Scientist: The target is a transcriptional repressor from Bacillota, possibly just one domain of it: MIYEGVLAALASNNCKLTPQRREILKVIVRAKTHLSARQIFDRLRKKYPQMSFDTVYRTLAILKELHIINLVDFRDGRSRYELNRHQDHDHRIICLKCGGAWKLPECPVKNLTSVNNLDDFKVTGHRFDIFGYCRSCQS

The starting minibinder is: SAEAELAAIKEEMERMRKRILGQATPEGLEEAFEEFQEEFRRFLDRLKREGLLPLDDQVFKFYGSIRKEFDRRLKELQ

Folding the sequences together gives this model.
């Protein structure tokens, strides 16, 4: 499972999460849409009323520092988190209303070799998100 | 008005910051930060009730700035 794989990778790099931090990671891994920090906190409070916002804040900071999660700017004042898939070519369309995401079948950037004109720059990958509204969110 | 609501929210955030930054001892700073945690939680609940979710980034940055200043000040006072 994706969650167990992330924990195993962390353990292989001498990083183990506390039980509370593992629950926060589960919320991110299991989300069907992109969630903001507040939305993650709200979901956790339902199961763990004692969990502070600070616990969520610090955990997100650690997971981001370790490149486990990414922060995506939806341009609506509510940036959202997602699991970092560590893919060299990560191309998606994202619905700005519901936060749904779909993988593009083909890379939309056809000629990355033009970046090679930057003689001292080694390209190791790229990400490309296209923002819009899915059919159900267009009305 | 939406402008008046935003201004009031920003003023409330500044009042919370001011209370923390006014502490002169490590114990006072820690106590103020604990009080801030509960105040901030109530603040989040109010924003949700009032439908002000688009302010999440501003509120998150505010929290981060308070957290960073708290860590800095605690280290200085020890």
């Amino acid at each position: 499972m994706i969650y167990e794989g992330v924990l195993a990778a962390l353990a292989s790099n001498n990083c183990k999460l506390t039980p509370q931090r593992r629950e926060i990671l589960k919320v991110i891994v299991r989300a069907k849409t992109h969630l903001s920090a507040r939305q993650i906190f709200d979901r956790l409070r339902k199961k763990y009323p004692q969990m502070s916002f600070d616990t969520v804040y610090r955990t997100l900071a650690i997971l981001k520092e370790l490149h486990i999660i990414n922060l995506v700017d939806f341009r609506d004042g509510r940036s959202r988190y997602e699991l970092n898939r560590h893919q060299d070519h990560d191309h998606r369309i994202i619905c700005l209303k519901c936060g749904g995401a779909w993988k593009l079948p083909e890379c939309p950037v056809k000629n990355l070799t033009s970046v090679n004109n930057l003689d001292d720059f080694k390209v190791t990958g790229h990400r490309f998100d296209i923002f819009g509204y899915c059919r159900s969110c267009q009305s | 008005s939406a402008e008046a609501e935003l201004a009031a929210i920003k003023e409330e955030m500044e009042r919370m910051r001011k209370r923390i930054l006014g502490q002169a001892t490590p114990e006072g700073l820690e106590e103020a930060f604990e009080e801030f945690q509960e105040e901030f939680r109530r603040f989040l609940d109010r924003l949700k009730r009032e439908g002000l979710l688009p302010l999440d980034d501003q509120v998150f940055k505010f929290y981060g700035s308070i957290r960073k200043e708290f860590d800095r000040r605690l280290k200085e006072l020890q």

All structures and binding effects here are predicted by computation, not measured in a laboratory.

What happens to a mutant with F40M and R41Q in the binder's second helix and G64L in its third?

Colleague: Computed binding goes down sharply. In the starting design, F40 rests against the target's F53, R41 lies against the similarly charged target R45, and G64 only grazes target Y57. The mutant has no reliable placement on the target. Losing an aromatic contact or adding bulk at the glycine could be responsible, but the three mutations can't be separated.

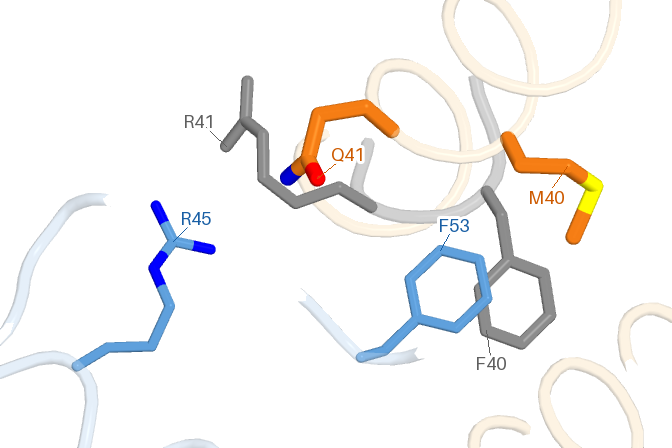
Binder mutations R41Q and F40M near target R45 and F53, with old side chains in gray, new ones in orange and target residues in blue. Throughout, dashed lines are the polar contacts of just the one model drawn; the text follows the consensus of the predictions, so the two can differ.

Scientist: What about K48E, in the second helix?

Colleague: It is expected to help, and this mutant becomes the running best. The lysine formed a salt bridge with target D42, whereas the glutamate pairs with target R38. That exchange seems worthwhile even though it leaves E48 near the negative D42. Elsewhere, binder R67 settles against target D54, while binder D56 loses its close packing with target R38 and its salt bridge to target R78.

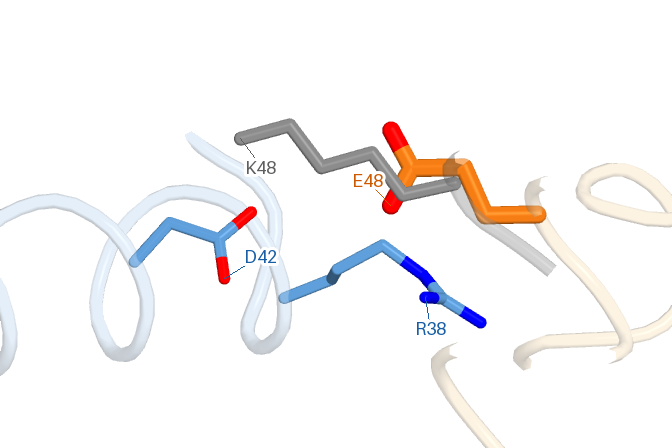
Binder mutation K48E with target R38 and D42.

Scientist: Keeping E48, how do F33N, P54T and G64Y fare together?

Colleague: They are expected to hurt badly, leaving no dependable model of the complex. All three original residues make only glancing contact: F33 with target D54, P54 with the target's loop from D76 to R78, and G64 with target Y57. Such light contacts don't explain the loss, though a tyrosine may not fit where glycine was.

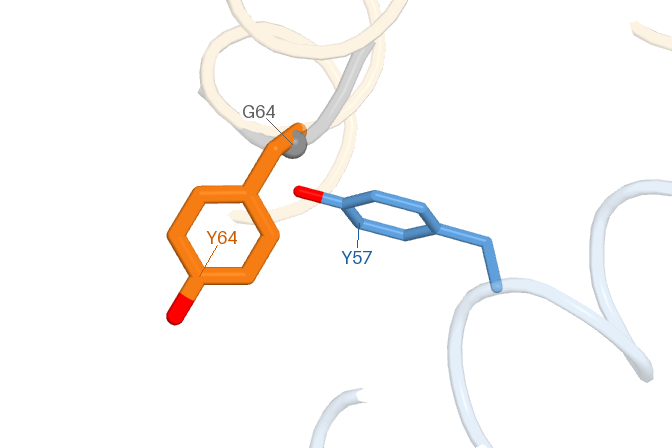
Binder mutation G64Y beside target Y57.

Scientist: And L53I, D57E and R67F, all in the third helix?

Colleague: Computed binding falls a long way, and the binder's position becomes uncertain. In the running best, L53 leans on target R38 and R78, and R67 forms a salt bridge with target D54. Binder D57 nestles into the target's G77 to S79 loop, hydrogen bonding to G77 and S79. Glutamate keeps its charge but reaches farther, and phenylalanine cannot make a salt bridge, so there is more than one plausible cause.

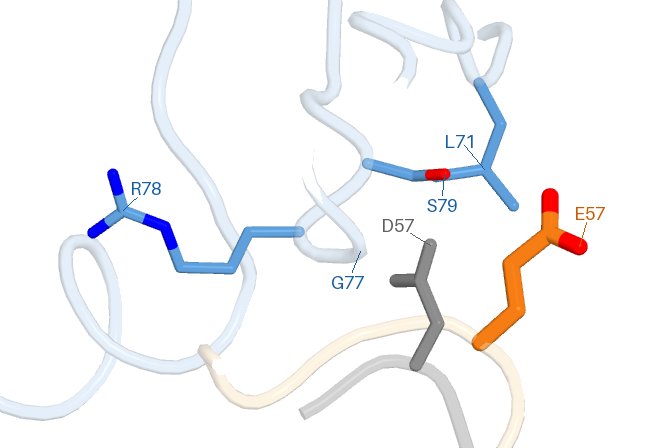
Binder mutation D57E, overlaid on the earlier design's pose, with target L71, G77, R78 and S79.

Scientist: What does D56Y do by itself?

Colleague: It is expected to hurt a great deal. The aspartate, in the third helix, forms a salt bridge with target R38 and lies against target R78. With tyrosine, no trustworthy binding arrangement emerges. I infer that a small acid suits these arginines much better than a large neutral ring does.

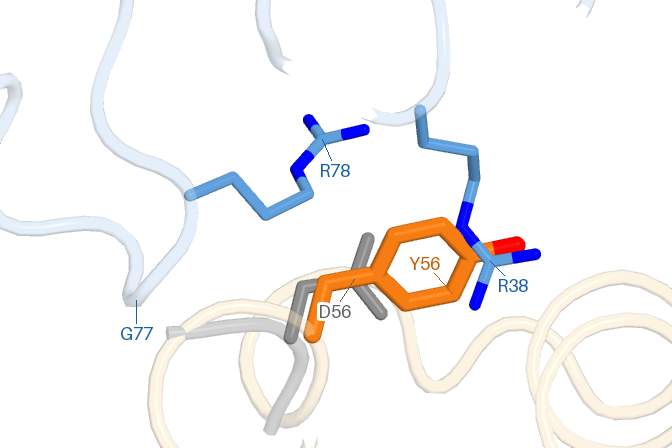
Binder mutation D56Y, overlaid on the earlier pose, with target R38, G77 and R78.

Scientist: How about combining F40Y, D56E and Y63K?

Colleague: Computed binding drops steeply, with no convincing docked structure. D56E preserves the charge facing target R38 but lengthens the side chain, and F40Y adds a hydroxyl to a ring touching target F53. Y63K removes a third-helix ring that contacts target F53, D54 and Y57 and hydrogen bonds to D54. Any of these might matter, so this doesn't show whether glutamate alone would work at 56.

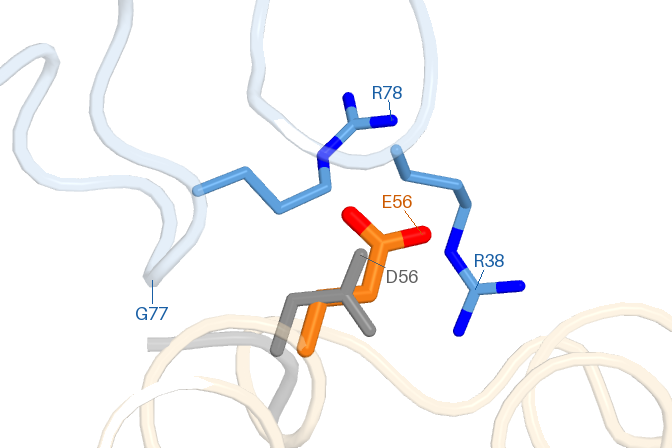
Binder mutation D56E, overlaid on the earlier pose, with target R38, G77 and R78.

Scientist: Back in the second helix, what is the effect of D45Y?

Colleague: Computed binding goes far down, and the complex can't be modelled with confidence. In the running best, D45 merely brushes target R38, which doesn't account for so large an effect. It did pair with target R45 in the starting design, so negative charge may be useful here, or tyrosine may simply be too big.

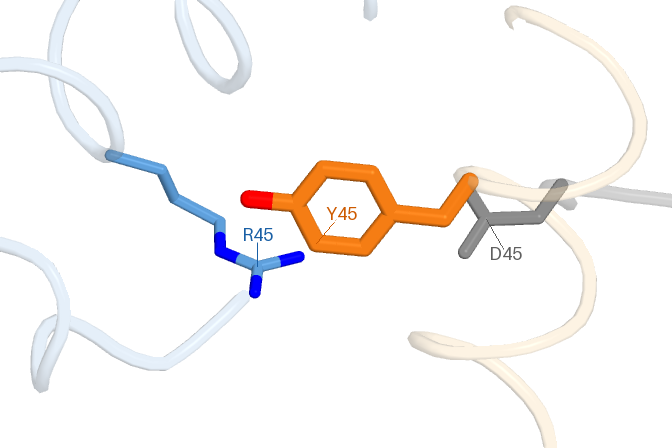
Binder mutation D45Y, overlaid on the earlier pose, with target R45.

Scientist: And R67H alone?

Colleague: That is expected to hurt severely. The arginine lies along target D54 and R58, forming a salt bridge with the aspartate despite sharing a charge with R58. The histidine mutant finds no settled position on the target. Histidine is shorter and mostly uncharged, so it probably cannot maintain that bridge.

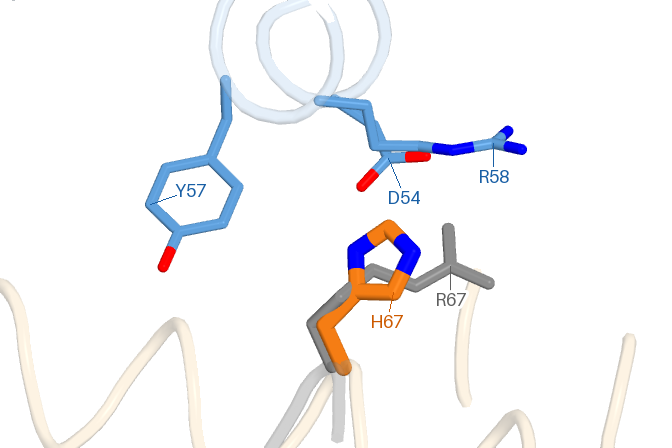
Binder mutation R67H, overlaid on the earlier pose, with target D54, Y57 and R58.

Scientist: What comes of F60Q, in the third helix?

Colleague: A large fall in computed binding, with no reliable picture of the bound state. The phenylalanine sits against target A37, R38 and F53. Glutamine brings a polar amide to a largely nonpolar contact, where it would likely give up water without finding good hydrogen bond partners.

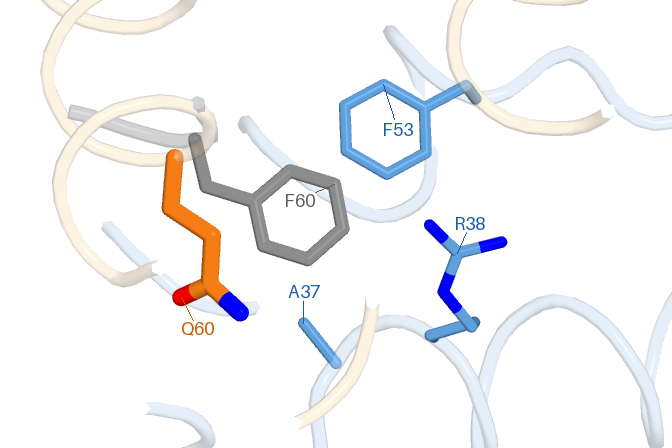
Binder mutation F60Q, overlaid on the earlier pose, with target A37, R38 and F53.

Scientist: Take F40V, L55N and D57K together.

Colleague: They are expected to hurt heavily, and the prediction no longer places the binder with any certainty. Valine shrinks the side chain that meets target F53, while L55 only skims target G77. Lysine replaces the aspartate that hydrogen bonds to target S79 and puts a positive charge near target R78. That looks unfavorable, but this mutant doesn't isolate it.

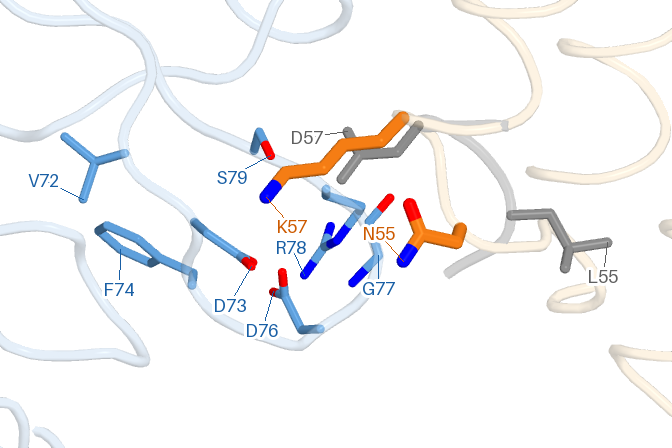
Binder mutations D57K and L55N, overlaid on the earlier pose, with target residues including D73, G77, R78 and S79.

Scientist: What about L44Q, Y63W and G64N?

Colleague: Computed binding goes down by a wide margin, with no credible pose left. L44, in the second helix, touches target R38 and F53, and its backbone hydrogen bonds to R38. Glutamine makes that spot polar, while tryptophan and asparagine add bulk near target Y57. Either could disturb the fit, and the individual effects are unknown.

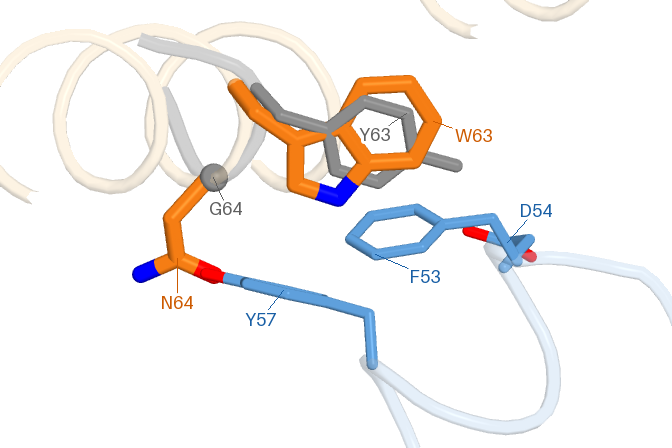
Binder mutations Y63W and G64N, overlaid on the earlier pose, with target F53, D54 and Y57.

Scientist: How does a mutant with R41E, P54Q and F60V compare?

Colleague: Computed binding goes up, and all three mutations join E48 in the running best. Binder R41 sat near the positive target R45. E41 removes that repulsion, rests against target F41 and F53, and hydrogen bonds to the F53 backbone. V60 keeps the contact with target F53, trading target A37 and R38 for Y57, and Q54 grazes the target loop much as proline did.

No single mutation can take the credit. Still, valine is accommodated at 60 in this combination while glutamine alone was not, suggesting that nonpolar character matters more there than a ring.

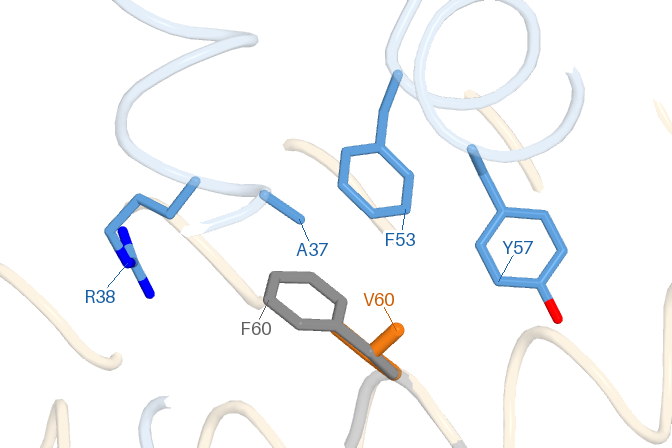
Binder mutation F60V with target A37, R38, F53 and Y57.

Scientist: On that background, what does Y63F do?

Colleague: Computed binding is essentially unchanged, so the running best keeps its tyrosine. Phenylalanine still touches target F53, D54 and Y57 but loses the hydrogen bond to D54. Meanwhile, binder F33 moves against that aspartate and binder Q37 hydrogen bonds to its backbone. The hydroxyl seems dispensable, perhaps because these neighbors compensate.

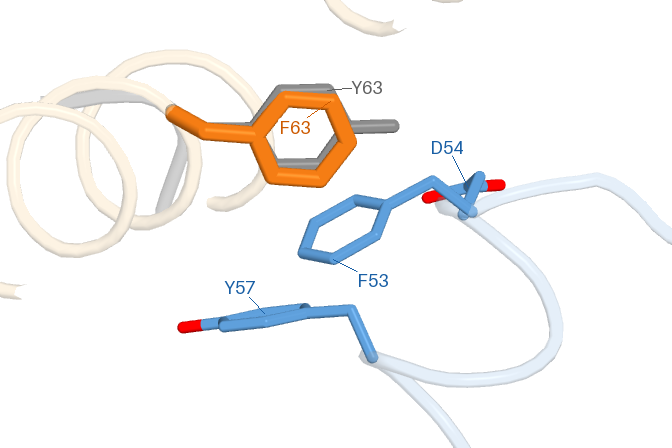
Binder mutation Y63F with target F53, D54 and Y57.

Scientist: And L53E?

Colleague: It is expected neither to help nor to hurt, and leucine stays. Glutamate lies against target R38 and R78 just as leucine does, without forming a salt bridge. An acid placed near arginines apparently brings no automatic gain.

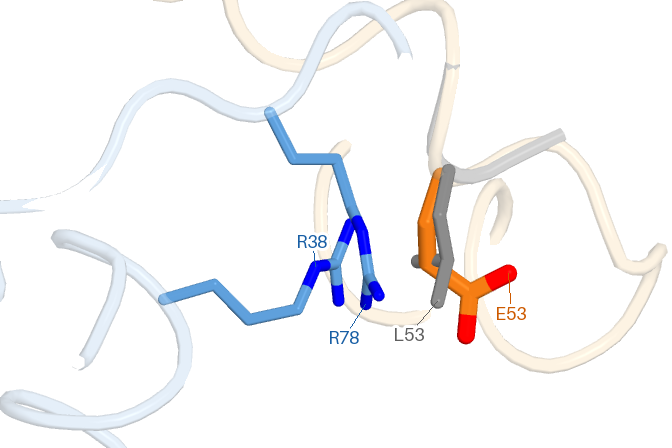
Binder mutation L53E with target R38 and R78.

Scientist: What about E11A, in the first helix?

Colleague: Computed binding stays about level, and the mutation isn't kept. Neither glutamate nor alanine makes lasting contact with the target, and both sit comfortably in a helix.

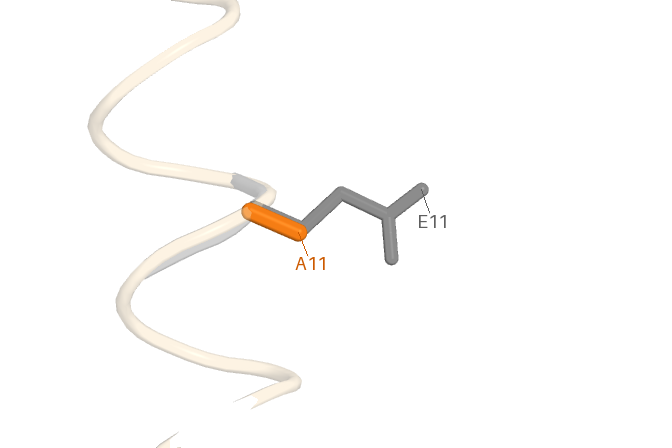
Binder mutation E11A, with no target residue near enough to draw.

Scientist: How do D45Q, L53V and D56Y do as a set?

Colleague: They are expected to hurt greatly, leaving the binding arrangement unresolved. In the current running best, D45 forms a salt bridge with target R45 and D56 with target R38, so both acids are lost. Valine also shortens the side chain lying against target R38 and R78. D56Y was very damaging alone on an earlier background and may be enough to explain this.

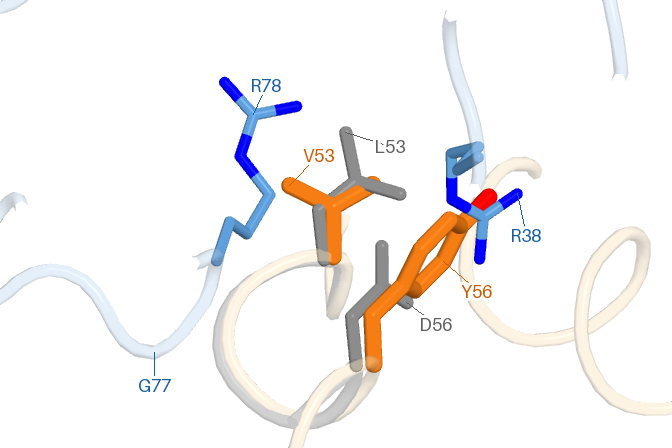
Binder mutations D56Y and L53V, overlaid on the earlier pose, with target R38, G77 and R78.

Scientist: What happens with F62E, in the third helix?

Colleague: There is little change in computed binding, so F62 remains. Neither residue engages the target consistently, which probably explains why so drastic a change in chemistry is tolerated. Binder R67 picks up a contact with target Y57, to no clear benefit.

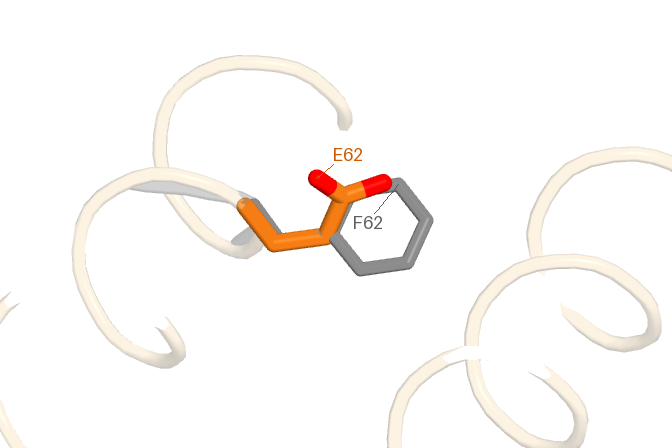
Binder mutation F62E, with no target residue within drawing range.

Scientist: And F33R, in the second helix?

Colleague: Computed binding goes down, and the mutation is dropped. Phenylalanine lightly touches target D54, while arginine makes no persistent contact with the target despite that nearby acid. So faint a contact hardly explains the decline. The ring may help support the binder's own fold.

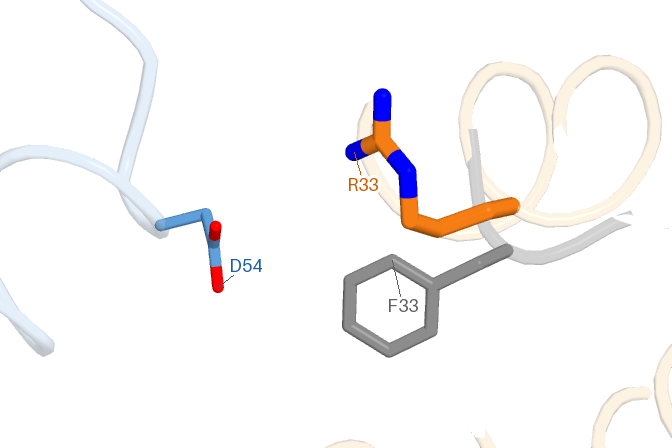
Binder mutation F33R with target D54.

Scientist: What does D57F do alone?

Colleague: It is expected to hurt drastically, with no well-defined complex remaining. The aspartate fits against target G77, R78 and S79, bonding backbone to backbone with G77 and hydrogen bonding to both the side chain and backbone of S79. A bulky ring cannot replace those side-chain bonds and may crowd the loop. A need for a short, polar residue would also fit the mutants that contained E57 and K57.

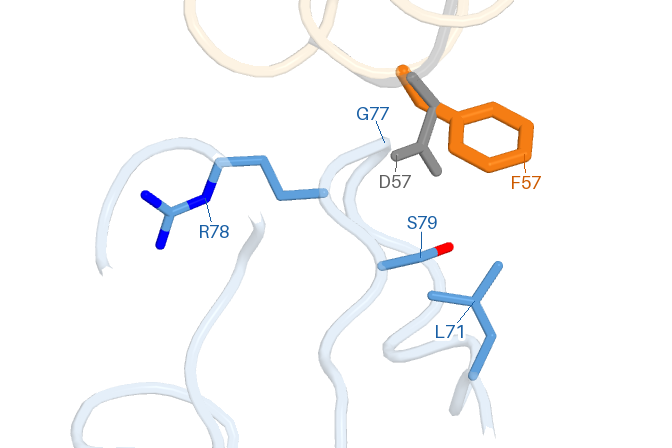
Binder mutation D57F, overlaid on the earlier pose, with target L71, G77, R78 and S79.

Scientist: Which design is best overall?

Colleague: The one carrying R41E, K48E, P54Q and F60V. Its computed binding is better than the starting design's, and its interface is predicted with confidence. Its sequence is: SAEAELAAIKEEMERMRKRILGQATPEGLEEAFEEFQEEFERFLDRLEREGLLQLDDQVVKFYGSIRKEFDRRLKELQ

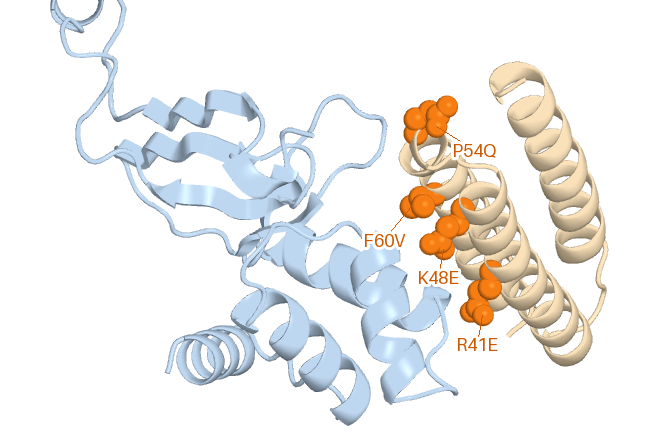
The whole final complex, with the target in pale blue, the binder in pale orange and the side chains that differ from the start as orange spheres.

Scientist: So what does this target want from a binder?

Colleague: The predictions favor a nonpolar center on the second and third helices, with binder F40, L44, V60 and Y63 gathered around target F53. Position 60 appears to need a hydrophobic side chain, and 63 accepts tyrosine or phenylalanine.

Around that center, they favor acids on the target's positive side: binder E48 and D56 for target R38, and binder D45 for target R45. Binder E41 also fits, though its benefit was never isolated. Binder D57 supplies a short hydrogen-bonding side chain for the target's G77 to S79 loop, and binder R67 a long, positive one for target D54.

The changes to avoid are aromatic rings at binder positions 45, 56 and 57, glutamine at 60, histidine at 67 and arginine at 33. Enlarging G64 is suspect, but it only ever changed alongside other mutations. Binder positions 11, 53 and 62 offer some freedom, with no predicted gain from using it.